# Side-chain replacements in a nanobody modelled against an SCP2 domain-containing protein

The nanobody covered a largely helical surface of an SCP2 domain-containing protein from Actinomycetota, where leucines and small residues were bordered by polar and charged groups. All structures and effects described here are unverified predictions from a structural model, not measurements.

Target sequence: MSPGSGSESVAEPSGITALIDGLVRQNLRRDPTRRLLRADVVTIEAVDADVSVSILPSDGGIAVVDGRDPGARVVVSASSTKLLELAGAPLRFGLPDVFSRAGRAVIGDLLARRIRVRGLVRHLGTVRRLTVLLSAR

Starting nanobody: QVQLQESGGGLVQPGGSLRLSCAASGSISSILAVGWYRQPPGKQREWVATIFSNGRIFYADSVKGRFAISRDNAKNTVYLQMNDLKPEDTAVYYCNAIQKKSNSWGQGTQVTVSS

Predicted complex (target, then binder):
Amino acid sequence: MSPGSGSESVAEPSGITALIDGLVRQNLRRDPTRRLLRADVVTIEAVDADVSVSILPSDGGIAVVDGRDPGARVVVSASSTKLLELAGAPLRFGLPDVFSRAGRAVIGDLLARRIRVRGLVRHLGTVRRLTVLLSAR
Amino acid sequence: QVQLQESGGGLVQPGGSLRLSCAASGSISSILAVGWYRQPPGKQREWVATIFSNGRIFYADSVKGRFAISRDNAKNTVYLQMNDLKPEDTAVYYCNAIQKKSNSWGQGTQVTVSS
Repeated sequence: MSPGSGSESVAEPSGITALIDGLVRQNLRRDPTRRLLRADVVTIEAVDADVSVSILPSDGGIAVVDGRDPGARVVVSASSTKLLELAGAPLRFGLPDVFSRAGRAVIGDLLARRIRVRGLVRHLGTVRRLTVLLSAR
Repeated sequence: QVQLQESGGGLVQPGGSLRLSCAASGSISSILAVGWYRQPPGKQREWVATIFSNGRIFYADSVKGRFAISRDNAKNTVYLQMNDLKPEDTAVYYCNAIQKKSNSWGQGTQVTVSS
């Protein structure tokens, strides 16, 4: 590739990874109780960008890295735009608020499978904590 | 592949304004989103604002109401208008373009807010 690729390093994070890392850091500064538990390993797939991002809780905080994690107990798959719409939706009990237009839109996207969440039922606690962690509200 | 070039950084007094530019060239037809990020001295890179190809815009809390991201499709350039600058806005500012199968960062432009 050209020298201007900006990437002698193959470790440059994707823009989606950098965005998610930014939201995580911002939200933990605002409210440290928006934490994940240690077992809450999550992968987010931005299907339009063909990029996956994993969120890995640790004793020293939360790591946000490129790629899928095979140990993820929750996998969220959607377009980049739908992921941001989910982050902007009002929440009730850590889930999209059905009494708001934006929350109903997210629920409609789940029903239409425009947003897919593996582990939604089995790991609802992880899903709730993830939703709160990544909320832009 | 897309090449990004930031410009518009500099030294400015608190309360001042700057407009950063992120000019895209190369294979620009596949860009899904352009975002601005910043790395303050001694700190990790943090997200500032993103504009998606469908026109949707999102801002970090720390800049909401002070910064405005916009796009000029004729010039293939994304702008970050930064108003009411504060010393904590001092950082190297980077733009990033998200494309299918690829990810491009600019080289960065220094913004220093100091009396």

Numbering is sequential along each chain, and residues belong to the binder unless labelled as the target's. Initially, framework residues Y37 and W47 lay along the helix spanning target G15 to L23, F52 and F58 of CDR2 met target L84, and I98 of CDR3 rested on target G15 and I16. R45 and D61 formed salt bridges with target E12 and R30, respectively. Each mutant was built on and compared with the baseline, the best design up to that point.

## 1. N96G

With N96G in place, the binder was predicted to underperform the baseline. In CDR3, N96 had grazed target G15, whereas glycine made no lasting contact. Elsewhere, F58 gained contact with target A136, but Q44 lost its hydrogen bond to target R25. Glycine may have loosened the base of the loop.

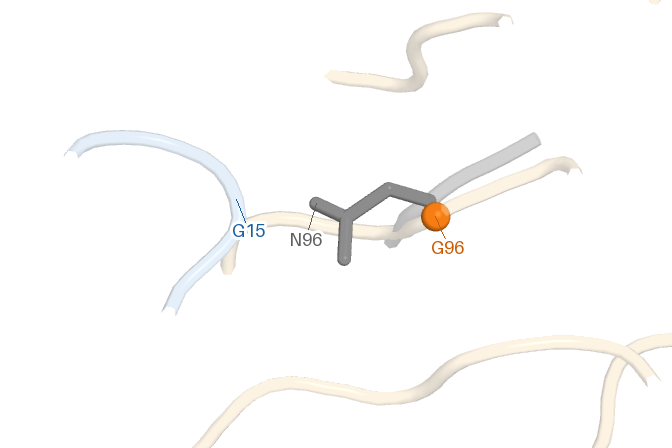
N96G beside target G15, with the old side chain in gray, the new residue in orange and the target in blue. These views use one predicted model apiece and draw its polar contacts as dashes; the text counts only contacts that most of the models share.

## 2. I98L

Due to I98L, the modelled interaction was undermined. Isoleucine had nestled against target G15 and I16, while leucine only brushed target I16 and S80. Because the two side chains are isomers, the position of the branch probably mattered.

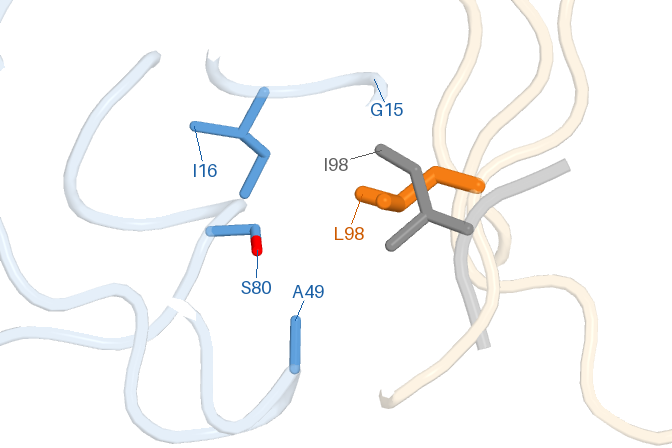
I98L with target G15, I16, A49 and S80.

## 3. F58L

Benchmarked against the baseline, F58L ranked higher for predicted binding and was carried forward. Leucine touched target L84 more lightly than the ring had and skimmed target A136. R56 now settled against target L84, while F52 drew back from target S80. The smaller side chain may have let CDR2 fit more comfortably.

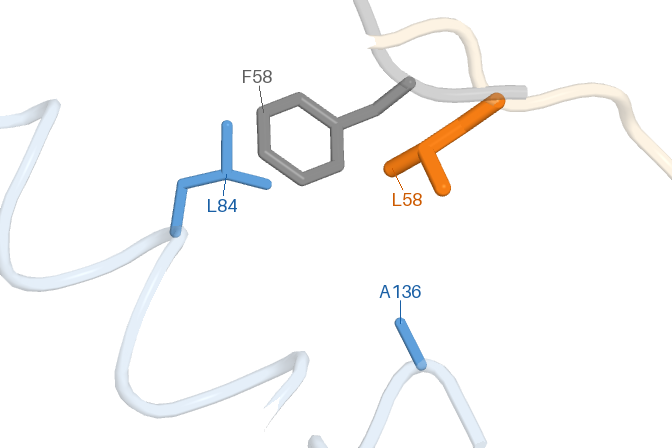
F58L with target L84 and A136.

## 4. L58F+Q99L

Under L58F+Q99L, interaction with the target was predicted to be strongly disfavoured. The restored ring pressed on target L84 and A136. L99 grazed target D48 and A49, where glutamine had grazed only the latter. Mutant 3 had already favoured leucine at position 58, but Q99L may have added to the loss.

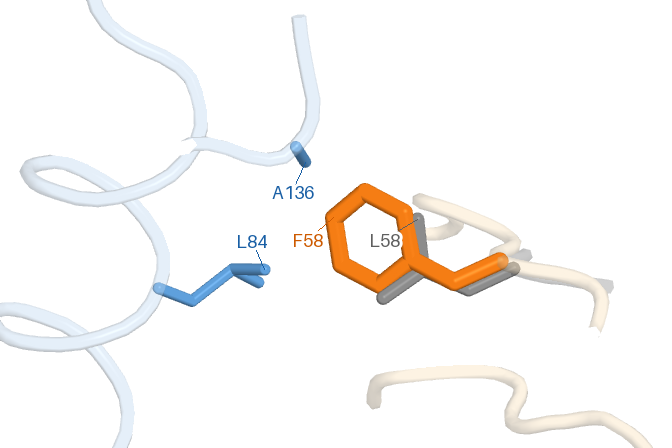
L58F with target L84 and A136.

## 5. N96Y+I98Y

In silico, N96Y+I98Y sharply lowered the expected affinity. The binder could not be placed reliably, so its new contacts were unknown. Both original residues had lain near target G15, and two bulky rings may have prevented a close approach to that helix.

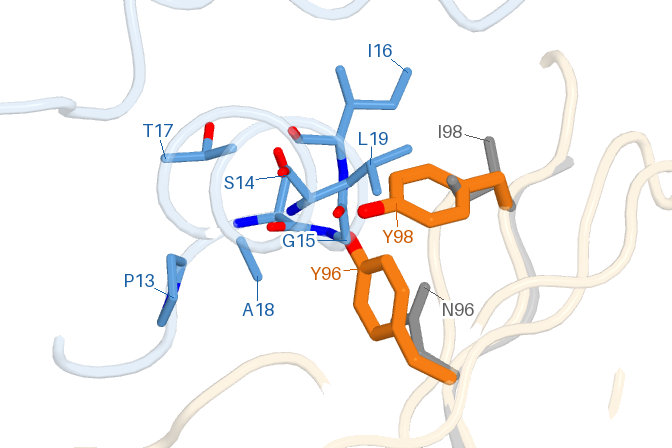
N96Y+I98Y laid onto the earlier design's pose, with target residues P13 through L19.

## 6. S102V

With S102V in place, the modelled binder fell short of the baseline. Serine's faint contact with target A49 disappeared. K64 also moved away from the similarly charged target R30, which would ordinarily help, so the contacts offered no clear explanation.

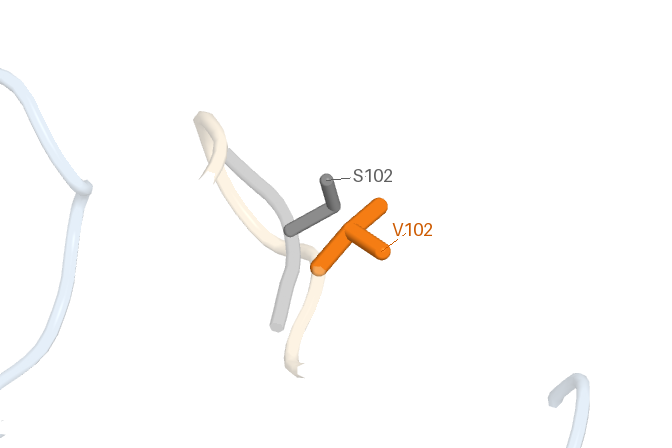
S102V, with no target residue close enough to be drawn.

## 7. T50A+I98V

Due to T50A+I98V, the predicted interaction was severely weakened. Yet alanine kept threonine's marginal contact with target L19, valine still sat against target G15 and I16, and K100 gained contact with target D48. Trimming two side chains may have left the interface less well filled, but neither replacement was tested alone.

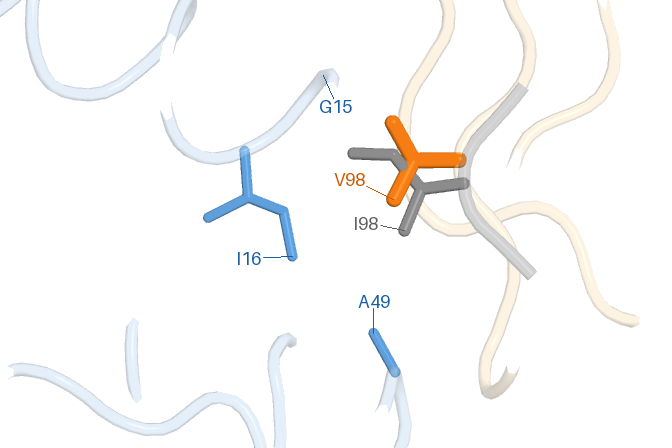
I98V with target G15, I16 and A49.

## 8. F52Y

Set against the baseline, F52Y ranked far lower for computed binding. The baseline's phenylalanine had contacted target L19 and L84, whereas tyrosine contacted target S80 and L84. The added hydroxyl was perhaps poorly suited to these leucines, and new packing of Y37 against target G15 did not compensate.

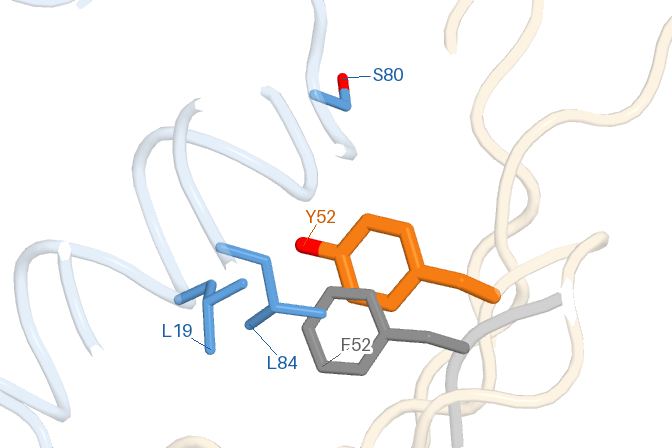
F52Y with target L19, S80 and L84.

## 9. I98L

Under I98L, now on the F58L background, predicted binding was heavily disfavoured. Leucine retained contact with target I16 but not target G15, and F52 lost contact with target L19. As in mutant 2, isoleucine's shape seemed the better fit.

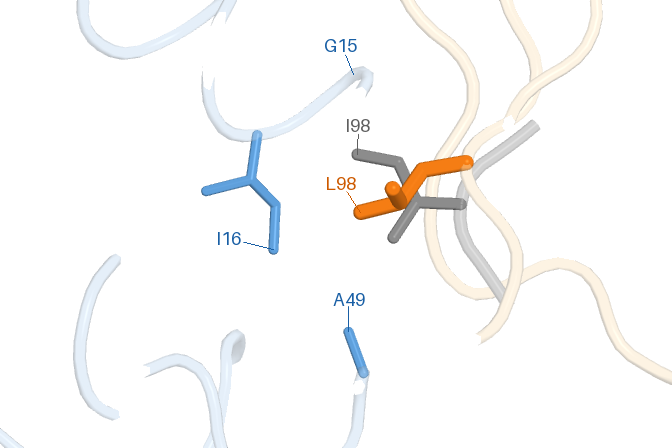
I98L with target G15, I16 and A49.

## 10. Q99D

In silico, Q99D left the expected affinity about the same, and it was not retained. Glutamine had brushed target A49, whereas aspartate hydrogen-bonded through its backbone to target T81. The binder adopted a different pose, so that bond could not be read as a simple addition to the old interface.

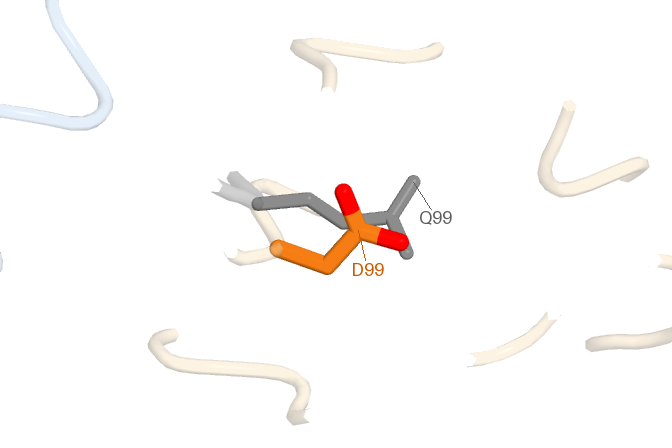
Q99D, with the old binder laid onto the new pose and no target residue close enough to be drawn.

## 11. R56F+S102V

With R56F+S102V in place, the binder was predicted to trail the baseline by a wide margin. The pose shifted, and neither new side chain held a contact, whereas R56 had leaned on target L84 and S102 had grazed target A49. S102V had been unfavourable alone, and a rigid ring may also have substituted poorly for arginine's flexible chain.

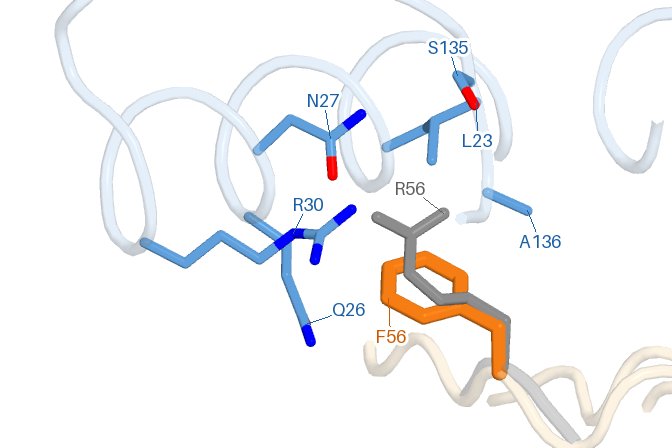
R56F, with the old binder laid onto the new pose, and target L23, Q26, N27, R30, S135 and A136.

## 12. R56Q+Y59D

Due to R56Q+Y59D, the modelled interaction was reinforced, and both replacements entered the baseline. Glutamine preserved the packing against target L84, and aspartate, like tyrosine, only skimmed target Q26. F52 lost contact with target L19, and K64 no longer lay near target R30. Lower positive charge may have eased repulsion from that arginine, although the two contributions could not be separated.

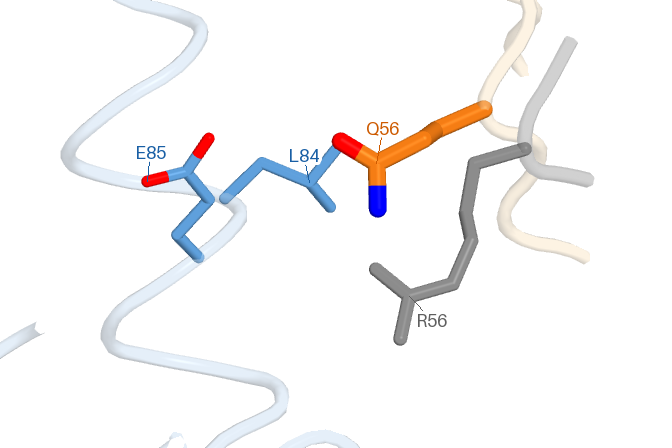
R56Q with target L84 and E85.

## 13. F52L

Benchmarked against the new baseline, F52L ranked lower for predicted binding. Leucine kept contact with target L84 and added target T81, while R45 and W105 gained contacts with target R25 and A18, respectively. However, Q56 came away from target L84. Together with F52Y, this suggested a preference for an unsubstituted aromatic ring.

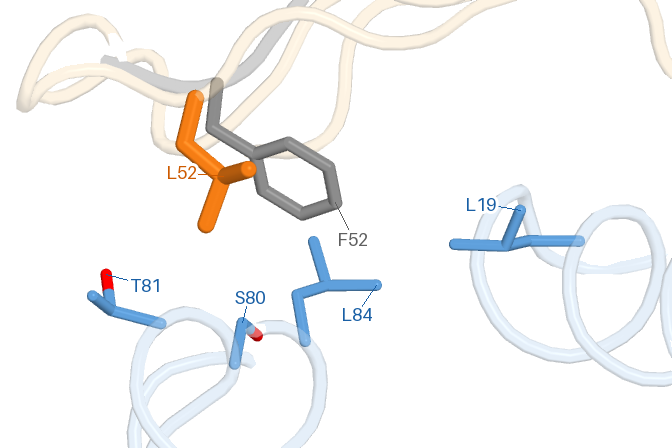
F52L with target L19, S80, T81 and L84.

## 14. N54M+S102N

Under N54M+S102N, the computed interaction was disfavoured. Methionine, like asparagine before it, scarcely reached target T81, and position 102 remained without a stable partner. N103 and W105 even gained contacts, so the interface did not account for the decline.

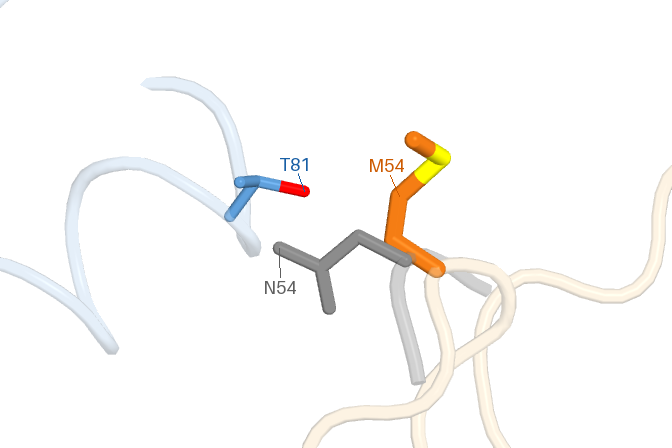
N54M with target T81.

## 15. T50G

In silico, T50G reduced the expected affinity. Threonine's light touch on target L19 vanished, although N103 gained a hydrogen bond to the backbone of target P13 and W105 met target E12. Removing the side chain may have left a gap or made CDR2 more flexible.

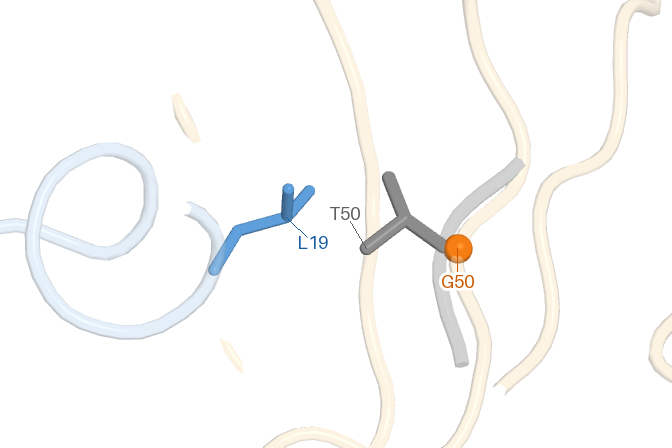
T50G with target L19.

## 16. N103E

With N103E in place, the binder was predicted to outbind the baseline, which it replaced. Like asparagine, glutamate lay against target S14 and hydrogen-bonded to the backbone of target G15. T50, N54 and L58 gained packing against target L19, T81 and L23, respectively, while W47 lost contact with target G22 and W105 lost its hydrogen bond to target P13. The longer side chain may have preserved the anchor while letting CDR2 settle closer.

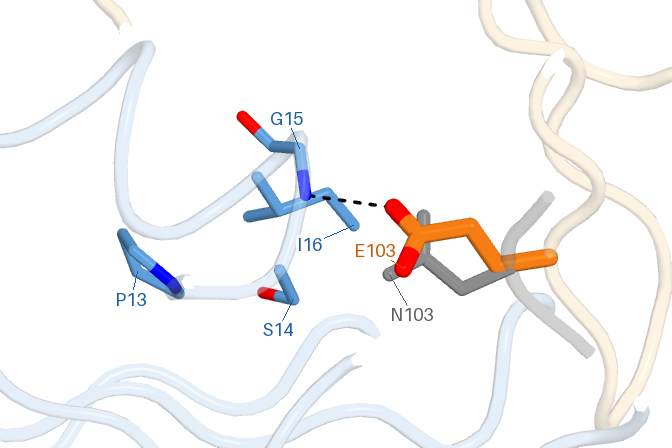
N103E with target P13, S14, G15 and I16.

## 17. L58I+E103L

Due to L58I+E103L, the predicted interaction was undermined. Isoleucine kept contact with target L84 but lost target L23. L103, whose side chain cannot form hydrogen bonds, moved from target S14 and G15 to target E12 and P13. In the shifted pose, Y37 bonded to the backbone of target L19 instead of target G15. Losing the bonds to that glycine was plausibly costly, though neither replacement was isolated.

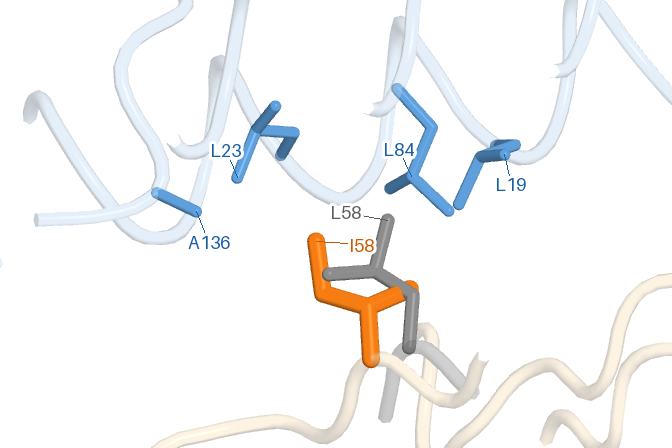
L58I with target L19, L23, L84 and A136.

## 18. L58F+I98W

Compared with the baseline, L58F+I98W ranked far lower for modelled binding. Phenylalanine kept target L84 but exchanged target L23 for target A136. Tryptophan extended beyond target I16 to target L19, and N54 lost its packing against target T81. The larger rings may together have disturbed the seating of the binder.

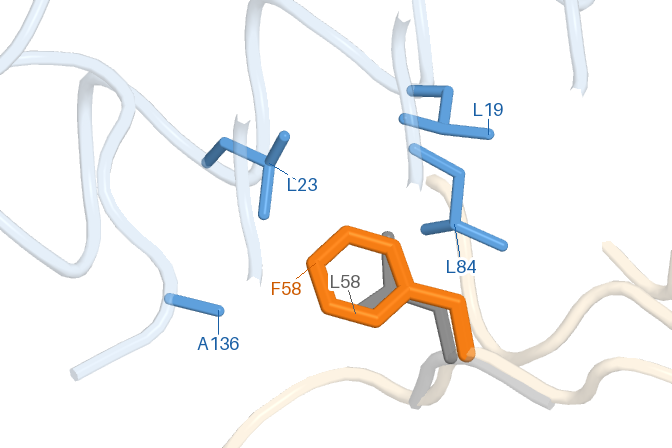
L58F with target L19, L23, L84 and A136.

## The resulting design and the target's preferences

Mutant 16 was the best design overall. It carried R56Q+F58L+Y59D+N103E and ranked far above the starting nanobody for predicted binding, with a confidently modelled interface.

Final nanobody: QVQLQESGGGLVQPGGSLRLSCAASGSISSILAVGWYRQPPGKQREWVATIFSNGQILDADSVKGRFAISRDNAKNTVYLQMNDLKPEDTAVYYCNAIQKKSESWGQGTQVTVSS

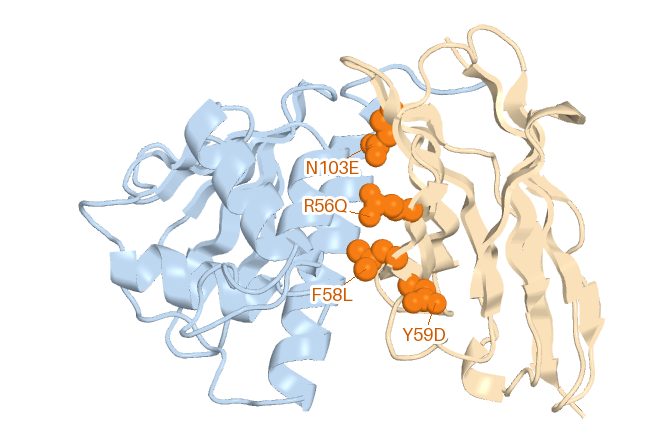
The final complex, with the target in pale blue, the binder in pale orange and side chains that differ from the start as orange spheres.

The predictions favoured a closely fitted hydrophobic centre: W47 over target L19 and L23, phenylalanine at 52 against target L84, leucine at 58 spanning target L23 and L84, and isoleucine at 98 against target I16. Threonine at 50 added contact with target L19.

Around this centre, they favoured polar anchors, with Y37 and glutamate at 103 bonding to the backbone of target G15, and the less positive pairing of Q56 and D59. The salt bridges from R45 and D61 to target E12 and R30 also featured, as did L32 and K101 at the loop around target A49, although these positions, like 37 and 47, were never varied.

The predictions argued against glycine at 50 or 96, tyrosine or leucine at 52, phenylalanine at 58, valine at 102 and leucine at 98. Valine or aromatic residues at 98 and leucine at 103 also fared poorly, though only tested in pairs. Overall, they favoured matching shape and retained backbone anchors over added hydrophobic bulk.